# Side-chain changes in a nanobody against a GIY-YIG nuclease family protein

The starting design is a nanobody that lies with its three CDR loops and part of its framework against a GIY-YIG nuclease family protein from Endozoicomonas. All structures and outcomes here are computed predictions, untested by experiment.

Target: MNWFVYIILASNNSLYTGITTNVERRWKEHAGEKKGGARFFNGKKPAALMYVEAGHNRSTASRREAAIKKMTRTQKEALLKEKQNIASNYAEVLSVETRL

Starting nanobody: DVQLVESGGGLVQPGGSLRLSCAASGFTFSDYRMGWFRQAPGKEREFIGAITPRGRKTWYAYSEKGRFTISRDNSKNTLYLQMNSLRPEDTAVYYCAAIGGSTVNYDYGLYWGQGTLVTVSS

The predicted pose of the binder on its target:
């Protein structure tokens, strides 16, 4: 099963890291269009999908997520510029309304 | 090199309107999601809203509902923020942001302009 590691820019300018098998569904959950969004987004909304990294199974995605969560803001911003980032594949699909 | 230059800030009375512009250069503007943020004195930078690369969809922070409109003109490489019904709490430096998303050039960076000051005061 294909797992993705992603980073979302939140409405308070923070970067949230997660993993999922379905990036579009997970975005809708965080945006409040579906139940099950992370508690991190209570009182915050997803502003933009910044990073998607493919090529994982659950185990490798979990390790990558943990590694990214340890990064500084500067390191995460550098990661956004890396070749493996396929977030643009979702640019038009993930433009759902984000309200607090 | 990505360059974003905001303009249109200034002093305005409560209830007034302003239109901010962001001139973009150094990248393929139509490939980027674009957004607006602001930072009031002593506060963290906060999201206002964003627009898709082709301009088909916009989305906004809750607090800005109905007062602010984001648009873009890809033929002019320009992003806009129309602000209406301005309030003193809208006083902030307003930043244009380019939110990367082109698979062609692998540039998914987050880039900021220098900001333009908006002061809403009697």
């Amino acid at each position: 099963m294909n797992w993705f590691v992603y980073i979302i820019l939140a409405s308070n300018n923070s970067l949230y890291t997660g993993i999922t098998t379905n990036v579009e569904r997970r975005w809708k959950e965080h945006a409040g269009e579906k139940k099950g969004g992370a508690r991190f987004f209570n009182g915050k909304k997803p502003a933009a999908l910044m990073y998607v990294e493919a090529g994982h199974n659950r185990s490798t995605a979990s390790r990558r997520e943990a590694a990214i969560k340890k990064m500084t803001r500067t390191q995460k911003e550098a990661l956004l510029k890396e070749k493996q980032n396929i977030a643009s594949n979702y640019a038009e699909v993930l433009s759902v309304e984000t309200r607090l | 090199d990505v360059q974003l230059v905001e303009s249109g800030g200034g002093l305005v009375q409560p209830g007034g309107s302003l239109r901010l512009s962001c001139a973009a250069s150094g990248f393929t503007f139509s490939d980027y999601r674009m957004g607006w943020f602001r930072q009031a004195p002593g506060k963290e930078r906060e999201f206002i809203g964003a627009i898709t690369p082709r301009g088909r969809k916009t989305w906004y922070a809750y607090s800005e509902k109905g007062r602010f409109t984001i648009s873009r003109d890809n033929s002019k490489n320009t992003l806009y923020l129309q602000m209406n019904s301005l309030r003193p709490e809208d006083t902030a430096v307003y930043y244009c942001a380019a939110i990367g998303g082109s698979t062609v050039n692998y540039d998914y960076g987050l880039y900021w302009g220098q900001g333009t000051l908006v002061t809403v005061s009697s």

Numbering is sequential along each chain, and residues are the nanobody's unless called the target's. Arg33 in CDR1, Phe47 in the framework and Trp59 in CDR2 hydrogen-bond to the target backbone at Leu49, Ser11 and Ala47, respectively. In CDR3, Ile99 and Leu110 cover a nonpolar patch formed by target Leu9, Ala48 and Met50. This is our first working design, and each variant is made from, and compared with, the working design of the moment.

1. Does Arg56→Glu weaken or strengthen the predicted association with the target? It does neither. This CDR2 position has no lasting target contact with either side chain, which may be why reversing its charge is tolerated. The pose shifts, Ile99 leaves target Ala48 and Tyr108 loses its hydrogen bond to target Asn85. The working design stays.

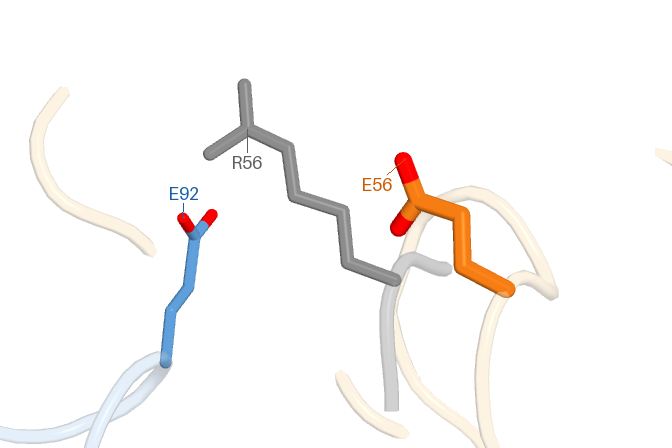
Arg56→Glu near target Glu92, with the old side chain gray, the new one orange and target residues blue. Dashes in these pictures mark polar contacts in a single prediction; the text follows the consensus of the predictions, so the two can differ.

2. Good or bad for binding: Tyr106→Trp + Tyr111→Gln? Bad, by prediction. These CDR3 tyrosines rest against target Lys83 and Lys81, respectively, and the variant cannot be placed reliably. Aromatic rings suit the long carbon stem of lysine, but we cannot tell which mutation does the harm.

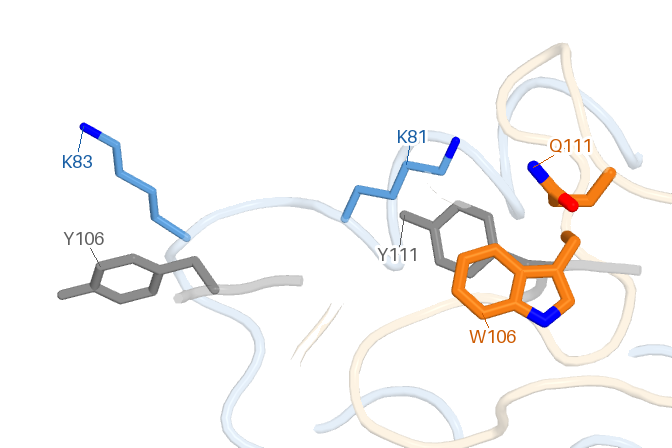
Tyr106→Trp + Tyr111→Gln laid onto the earlier pose, with target Lys81 and Lys83.

3. What's the predicted effect of Arg56→Ser + Leu110→Arg on binding? Negative, and strongly so. Arg56 has no steady partner, whereas Leu110 lies on target Leu9 and Met50. No dependable pose emerges afterward. A charge on that greasy patch is the likelier cause, although the mutations come together.

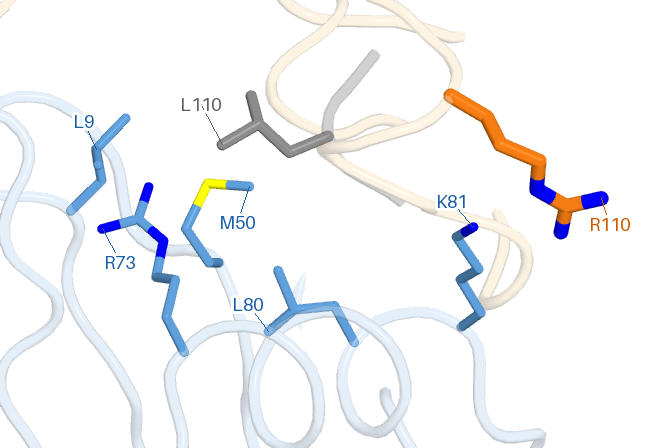
Leu110→Arg laid onto the earlier pose, with target Leu9, Met50 and Arg73.

4. Does Gly109→Glu weaken or strengthen the modelled association? It weakens it. This CDR3 glycine only grazes target Lys81. We might expect glutamate to pair with that lysine, yet the placement becomes uncertain. Perhaps the loop needs glycine's small size or backbone freedom.

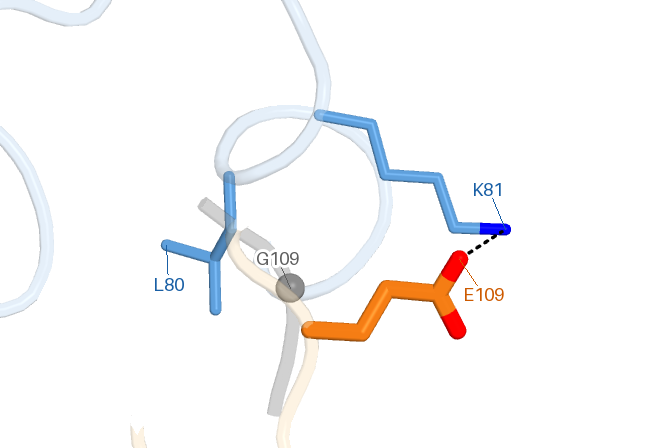
Gly109→Glu with target Leu80 and Lys81.

5. Is Leu110→Phe good or bad for predicted binding? Bad. Leucine sits against target Leu9 and Met50, while the phenylalanine variant finds no convincing position. Both side chains are hydrophobic, so shape probably matters: a broad, flat ring may fit poorly where a branched chain sits well.

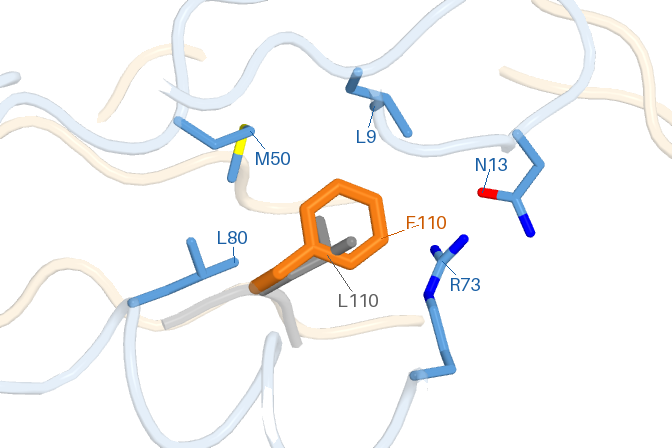
Leu110→Phe with target Leu9, Met50 and Leu80.

6. What does Thr103→Ser do to predicted binding? Improves it, by a large margin. In CDR3, threonine brushes target Ser88, while serine, a methyl group smaller, has no regular partner. Tyr108 also loses its hydrogen bond to the backbone of target Asn85. The contacts do not explain the gain. This becomes the working design.

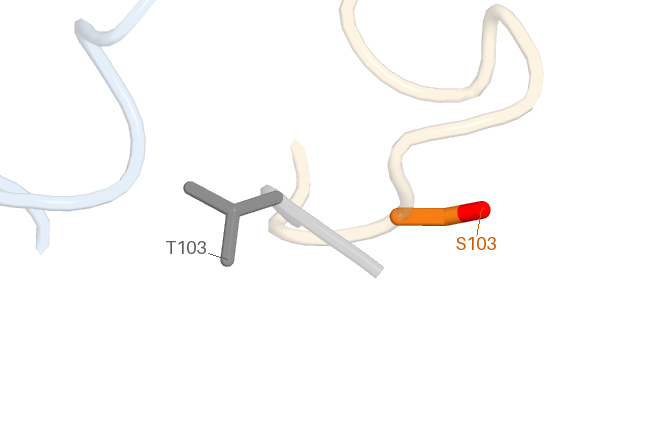
Thr103→Ser, with the old binder laid onto the new pose and no target residue close enough to draw.

7. Does Arg54→Phe loosen or tighten the predicted association? It loosens it greatly. Arg54 in CDR2 makes a backbone hydrogen bond to target Glu92. Phenylalanine makes one to target Glu97 instead, and leans on that residue and target Arg99. The ring may draw this part of the interface into a less favorable arrangement.

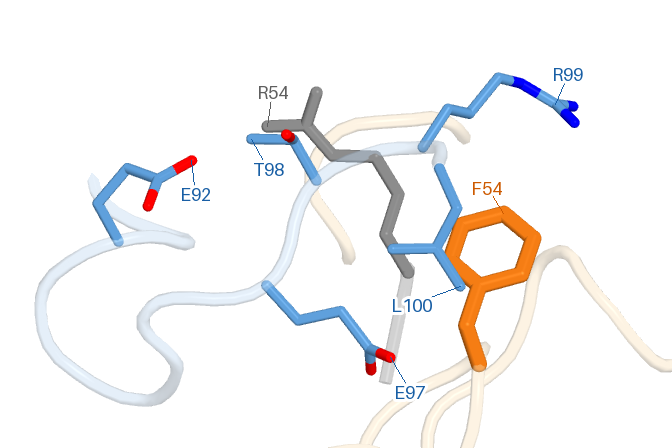
Arg54→Phe with target Glu92, Glu97 and Arg99.

8. Good or bad for binding: Pro53→Asp + Leu110→Ile? Very bad, as computed. Pro53 in CDR2 rests on target Glu92, and aspartate puts a negative charge beside that carboxylate. Isoleucine keeps leucine's contact with target Met50. Repulsion is a plausible cause, though neither mutation is isolated. New hydrogen bonds from Tyr60 to target Arg99 and from Tyr108 to target Asn85 do not compensate.

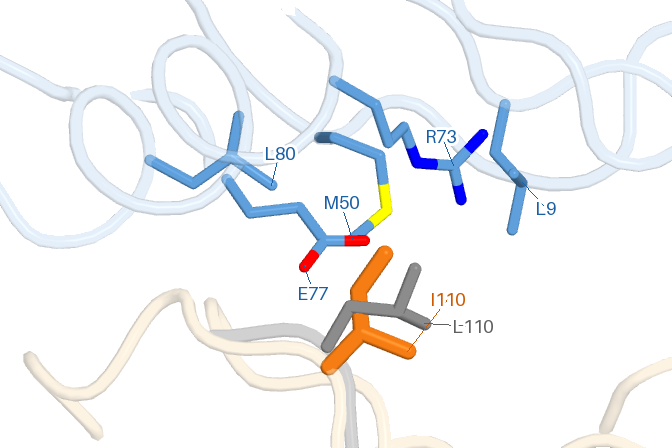
Leu110→Ile with target Leu9, Met50 and Leu80.

9. What's the expected effect of Ser102→Thr + Tyr108→Asn on binding? Positive. In CDR3, Ser102 hardly reaches target Ser88, whereas threonine settles against target Ala91, a small nonpolar partner suited to its extra methyl. Asparagine gives up tyrosine's packing on target Asn85 and Ser88, and its hydrogen bond to the latter, leaving only glancing contacts. Trp59 also gains target Val96. We cannot divide the credit, and both mutations enter the working design.

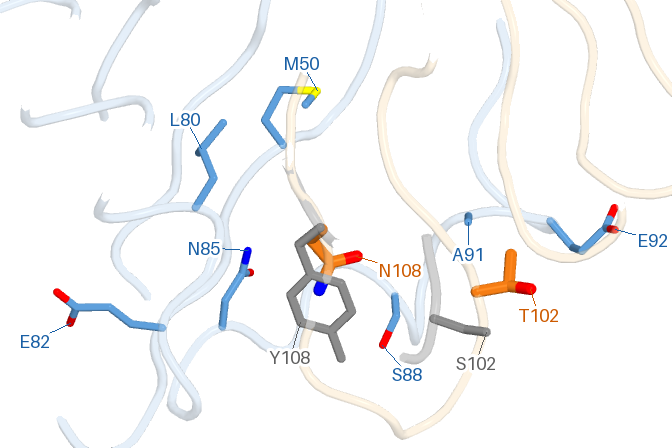
Ser102→Thr + Tyr108→Asn with target Asn85, Ser88 and Ala91.

10. On this working design, does Leu110→Phe weaken or strengthen the predicted association? It weakens it sharply. The ring touches target Met50 as leucine does, but over in CDR2, Lys57 comes away from target Ser95. Accommodating the larger group may disturb how the whole nanobody sits.

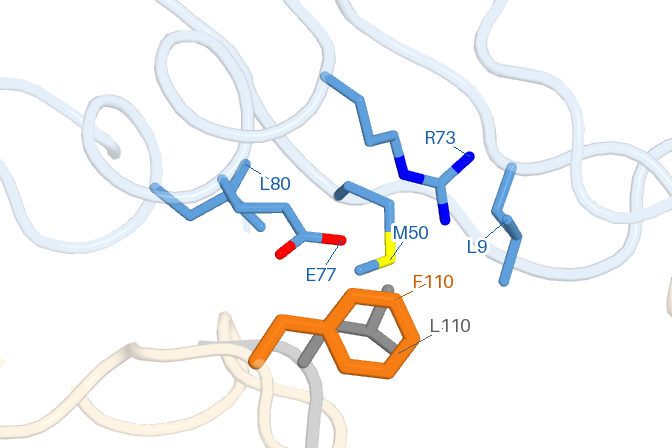
Leu110→Phe with target Leu9, Met50 and Glu77.

11. Is Tyr111→Trp good or bad for modelled binding? Bad. Tyrosine lies against target Lys81, but tryptophan scarcely meets it, and neighboring Leu110 loses target Met50. The larger ring system seems to fit this spot less well.

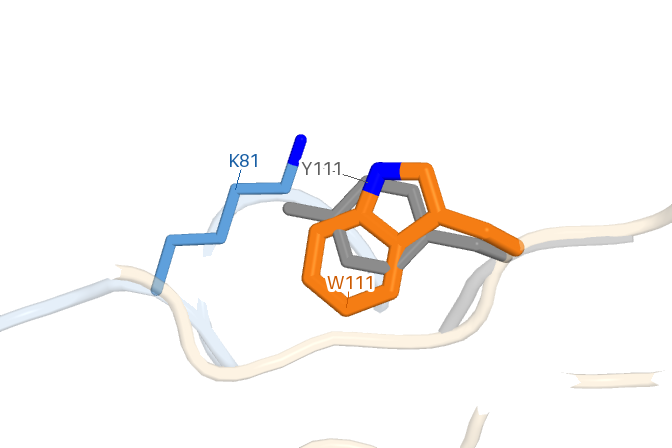
Tyr111→Trp with target Lys81.

12. What's the predicted effect of Arg54→Ser + Leu110→Phe? Negative, heavily. Position 54 keeps its backbone hydrogen bond to target Glu92, and position 110 stays on target Met50. Asn108 gains a hold on target Asn85, but Tyr111 leaves target Lys81 and Trp112 leaves target Asn13. Since Leu110→Phe alone is very costly on this working design, serine need not be at fault.

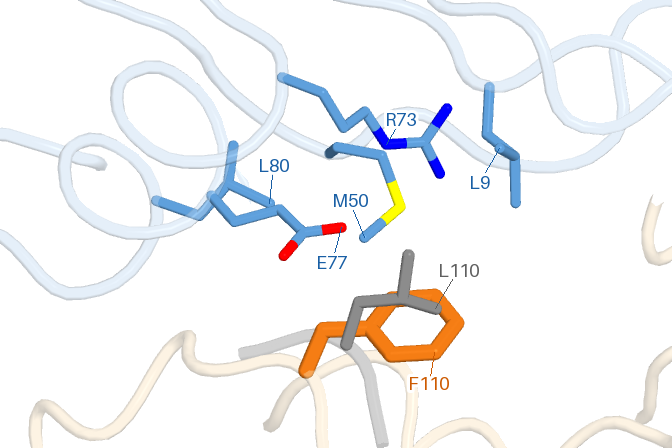
Leu110→Phe with target Met50, Arg73 and Leu80.

13. Does Arg33→Ser + Tyr106→Phe weaken or strengthen the computed association? It weakens it severely. Arg33 hydrogen-bonds to the backbone of target Leu49 and presses on target Ala91, while the short serine loses the bond and only skims the alanine. Position 106 has no stable contact either way. Elsewhere, Phe68 gains a backbone hydrogen bond to target Arg99 and Trp112 loses target Asn13. Losing arginine's reach is the likelier cause, though it is not tested alone.

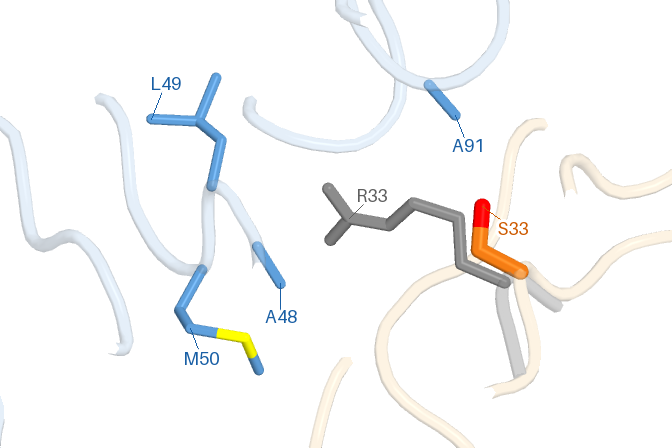
Arg33→Ser with target Leu49 and Ala91.

14. Good or bad for predicted binding: Trp59→Leu? Very bad. Tryptophan hydrogen-bonds to the backbone of target Ala47 while covering target Ser95 and Val96. Leucine touches target Lys45, Ala47 and Val96, but its side chain cannot donate a hydrogen bond. Trp112 also loses target Asn13. This site appears to favor indole's combination of a broad face and an NH group.

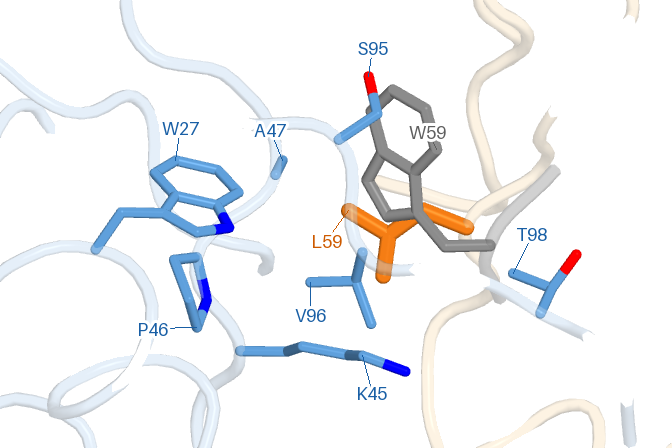
Trp59→Leu with target Lys45, Ala47, Ser95 and Val96.

15. What's the effect of Ile99→Leu on predicted binding? Positive. Both isomers rest on target Ala48, but Asn108 now lies against target Asn85 and hydrogen-bonds to its backbone. Moving the side chain's branch one carbon outward may let CDR3 settle more comfortably. Leu99 joins the working design.

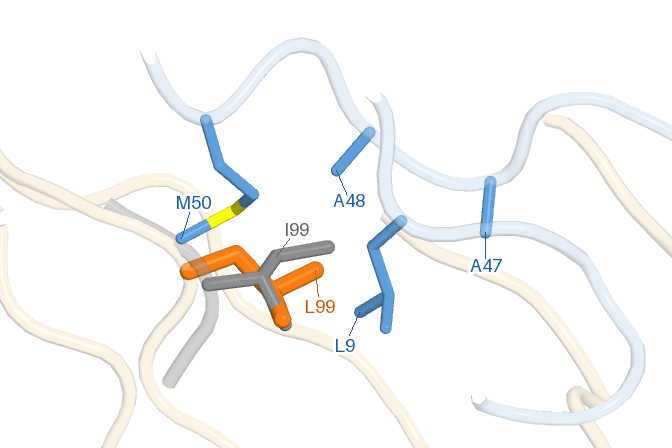
Ile99→Leu with target Leu9, Ala48 and Met50.

16. Does Leu99→Phe + Leu110→Gln weaken or strengthen the modelled association? It weakens it greatly. The leucines cover target Ala48 and Met50, respectively, and without them no trustworthy pose appears. Either extra bulk at 99 or a polar amide at 110 could spoil the fit to this nonpolar patch.

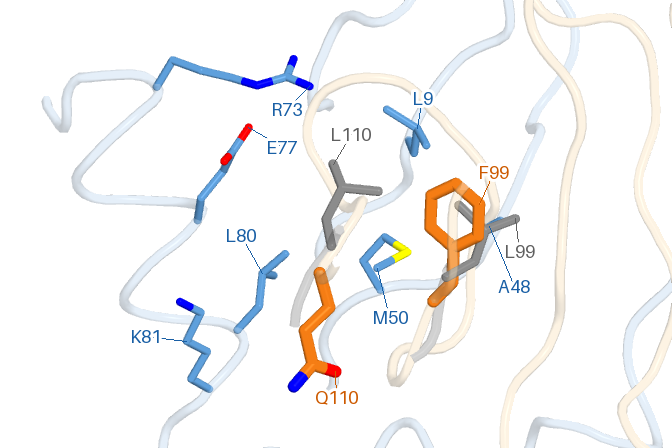
Leu99→Phe + Leu110→Gln laid onto the earlier pose, with target Leu9, Ala48 and Met50.

17. Is Arg54→Ser + Asn108→Tyr good or bad for predicted binding? Neither. Serine keeps the backbone hydrogen bond to target Glu92 and replaces arginine's packing there with a further hydrogen bond. Tyrosine leaves target Asn85, lies against target Leu80 and Ser88, and hydrogen-bonds to target Met50 and Lys81. Meanwhile Leu110 loses target Met50, Tyr60 loses target Lys45, and Tyr111 trades packing on target Lys81 for a hydrogen bond. Gains and losses seem to cancel, and the working design stays.

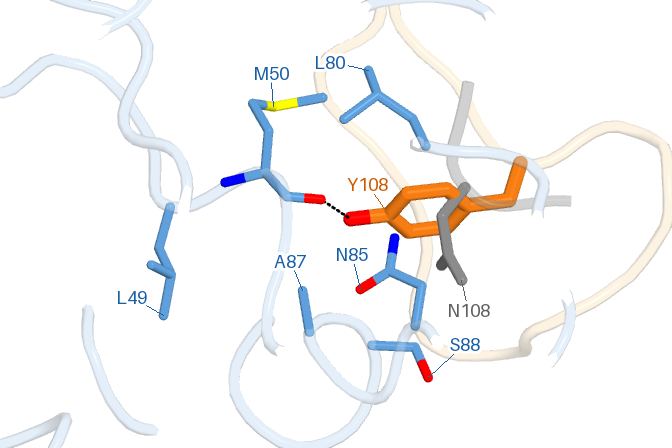
Asn108→Tyr with target Met50, Leu80, Asn85 and Ser88.

18. What's the predicted effect of Arg54→Ser alone? Neutral. Serine again exchanges packing on target Glu92 for a hydrogen bond and preserves the backbone bond, while Asn108 loses its bond to target Asn85. A positive charge at 54 thus looks dispensable, even beside a glutamate. The working design keeps arginine.

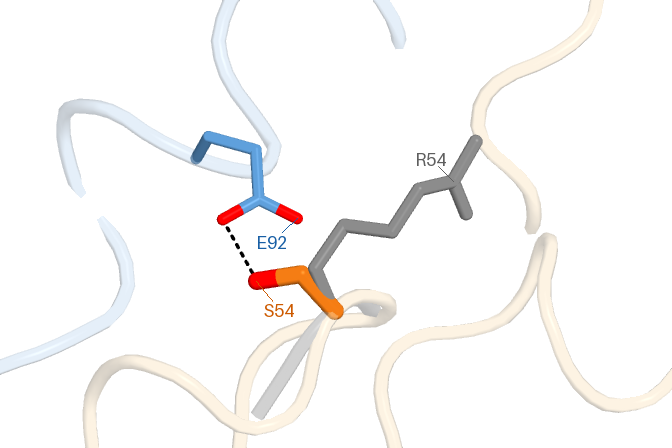
Arg54→Ser with target Glu92.

19. With Leu99 in place, does Leu110→Phe weaken or strengthen the predicted association? It weakens it by a wide margin. Phenylalanine keeps target Met50 and adds target Leu9, so the contacts alone do not account for the loss. The ring fares poorly on every background tried, which suggests a mismatch of shape.

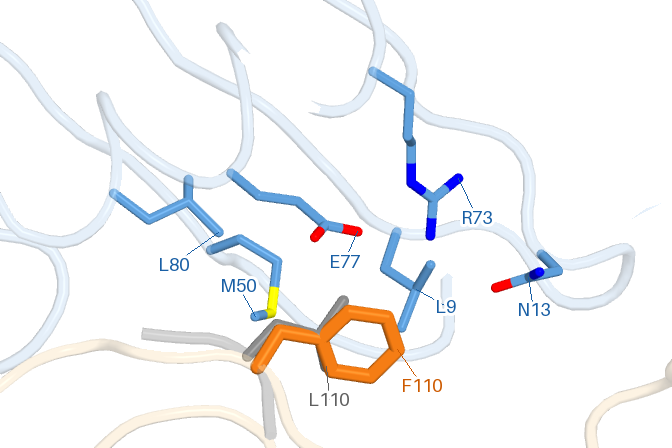
Leu110→Phe with target Leu9, Asn13 and Met50.

The best overall is design 15, which carries Ile99→Leu + Ser102→Thr + Thr103→Ser + Tyr108→Asn. Its interface is modelled with confidence, and its predicted binding is far better than the starting design's.

Final nanobody: DVQLVESGGGLVQPGGSLRLSCAASGFTFSDYRMGWFRQAPGKEREFIGAITPRGRKTWYAYSEKGRFTISRDNSKNTLYLQMNSLRPEDTAVYYCAALGGTSVNYDNGLYWGQGTLVTVSS

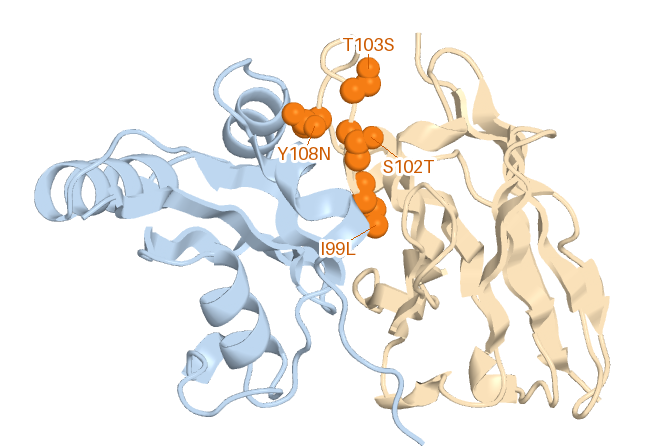
The whole final complex, with the target pale blue, the binder pale orange and side chains that differ from the start as orange spheres.

So what does this target want from a binder? The predictions favor side chains that reach the backbone of its strand: tryptophan at 59 for target Ala47 and, on less direct evidence, arginine at 33 for target Leu49. They favor leucines at 99 and 110 over target Ala48 and Met50, and tyrosine at 111 against target Lys81. Framework Phe37 and Phe47 also cover the target's strands, though neither is varied.

Within CDR3, they prefer serine at 103, glycine at 109, and Thr102 paired with Asn108, although designs 17 and 18 suggest that tyrosine serves about as well at 108. Beside target Glu92, either arginine or serine suits position 54. The predictions argue against phenylalanine at 54 or 110, tryptophan at 111, leucine at 59 and glutamate at 109. More tentatively, because these come only in pairs, they also disfavor an acid at 53 and charged or polar side chains at 110.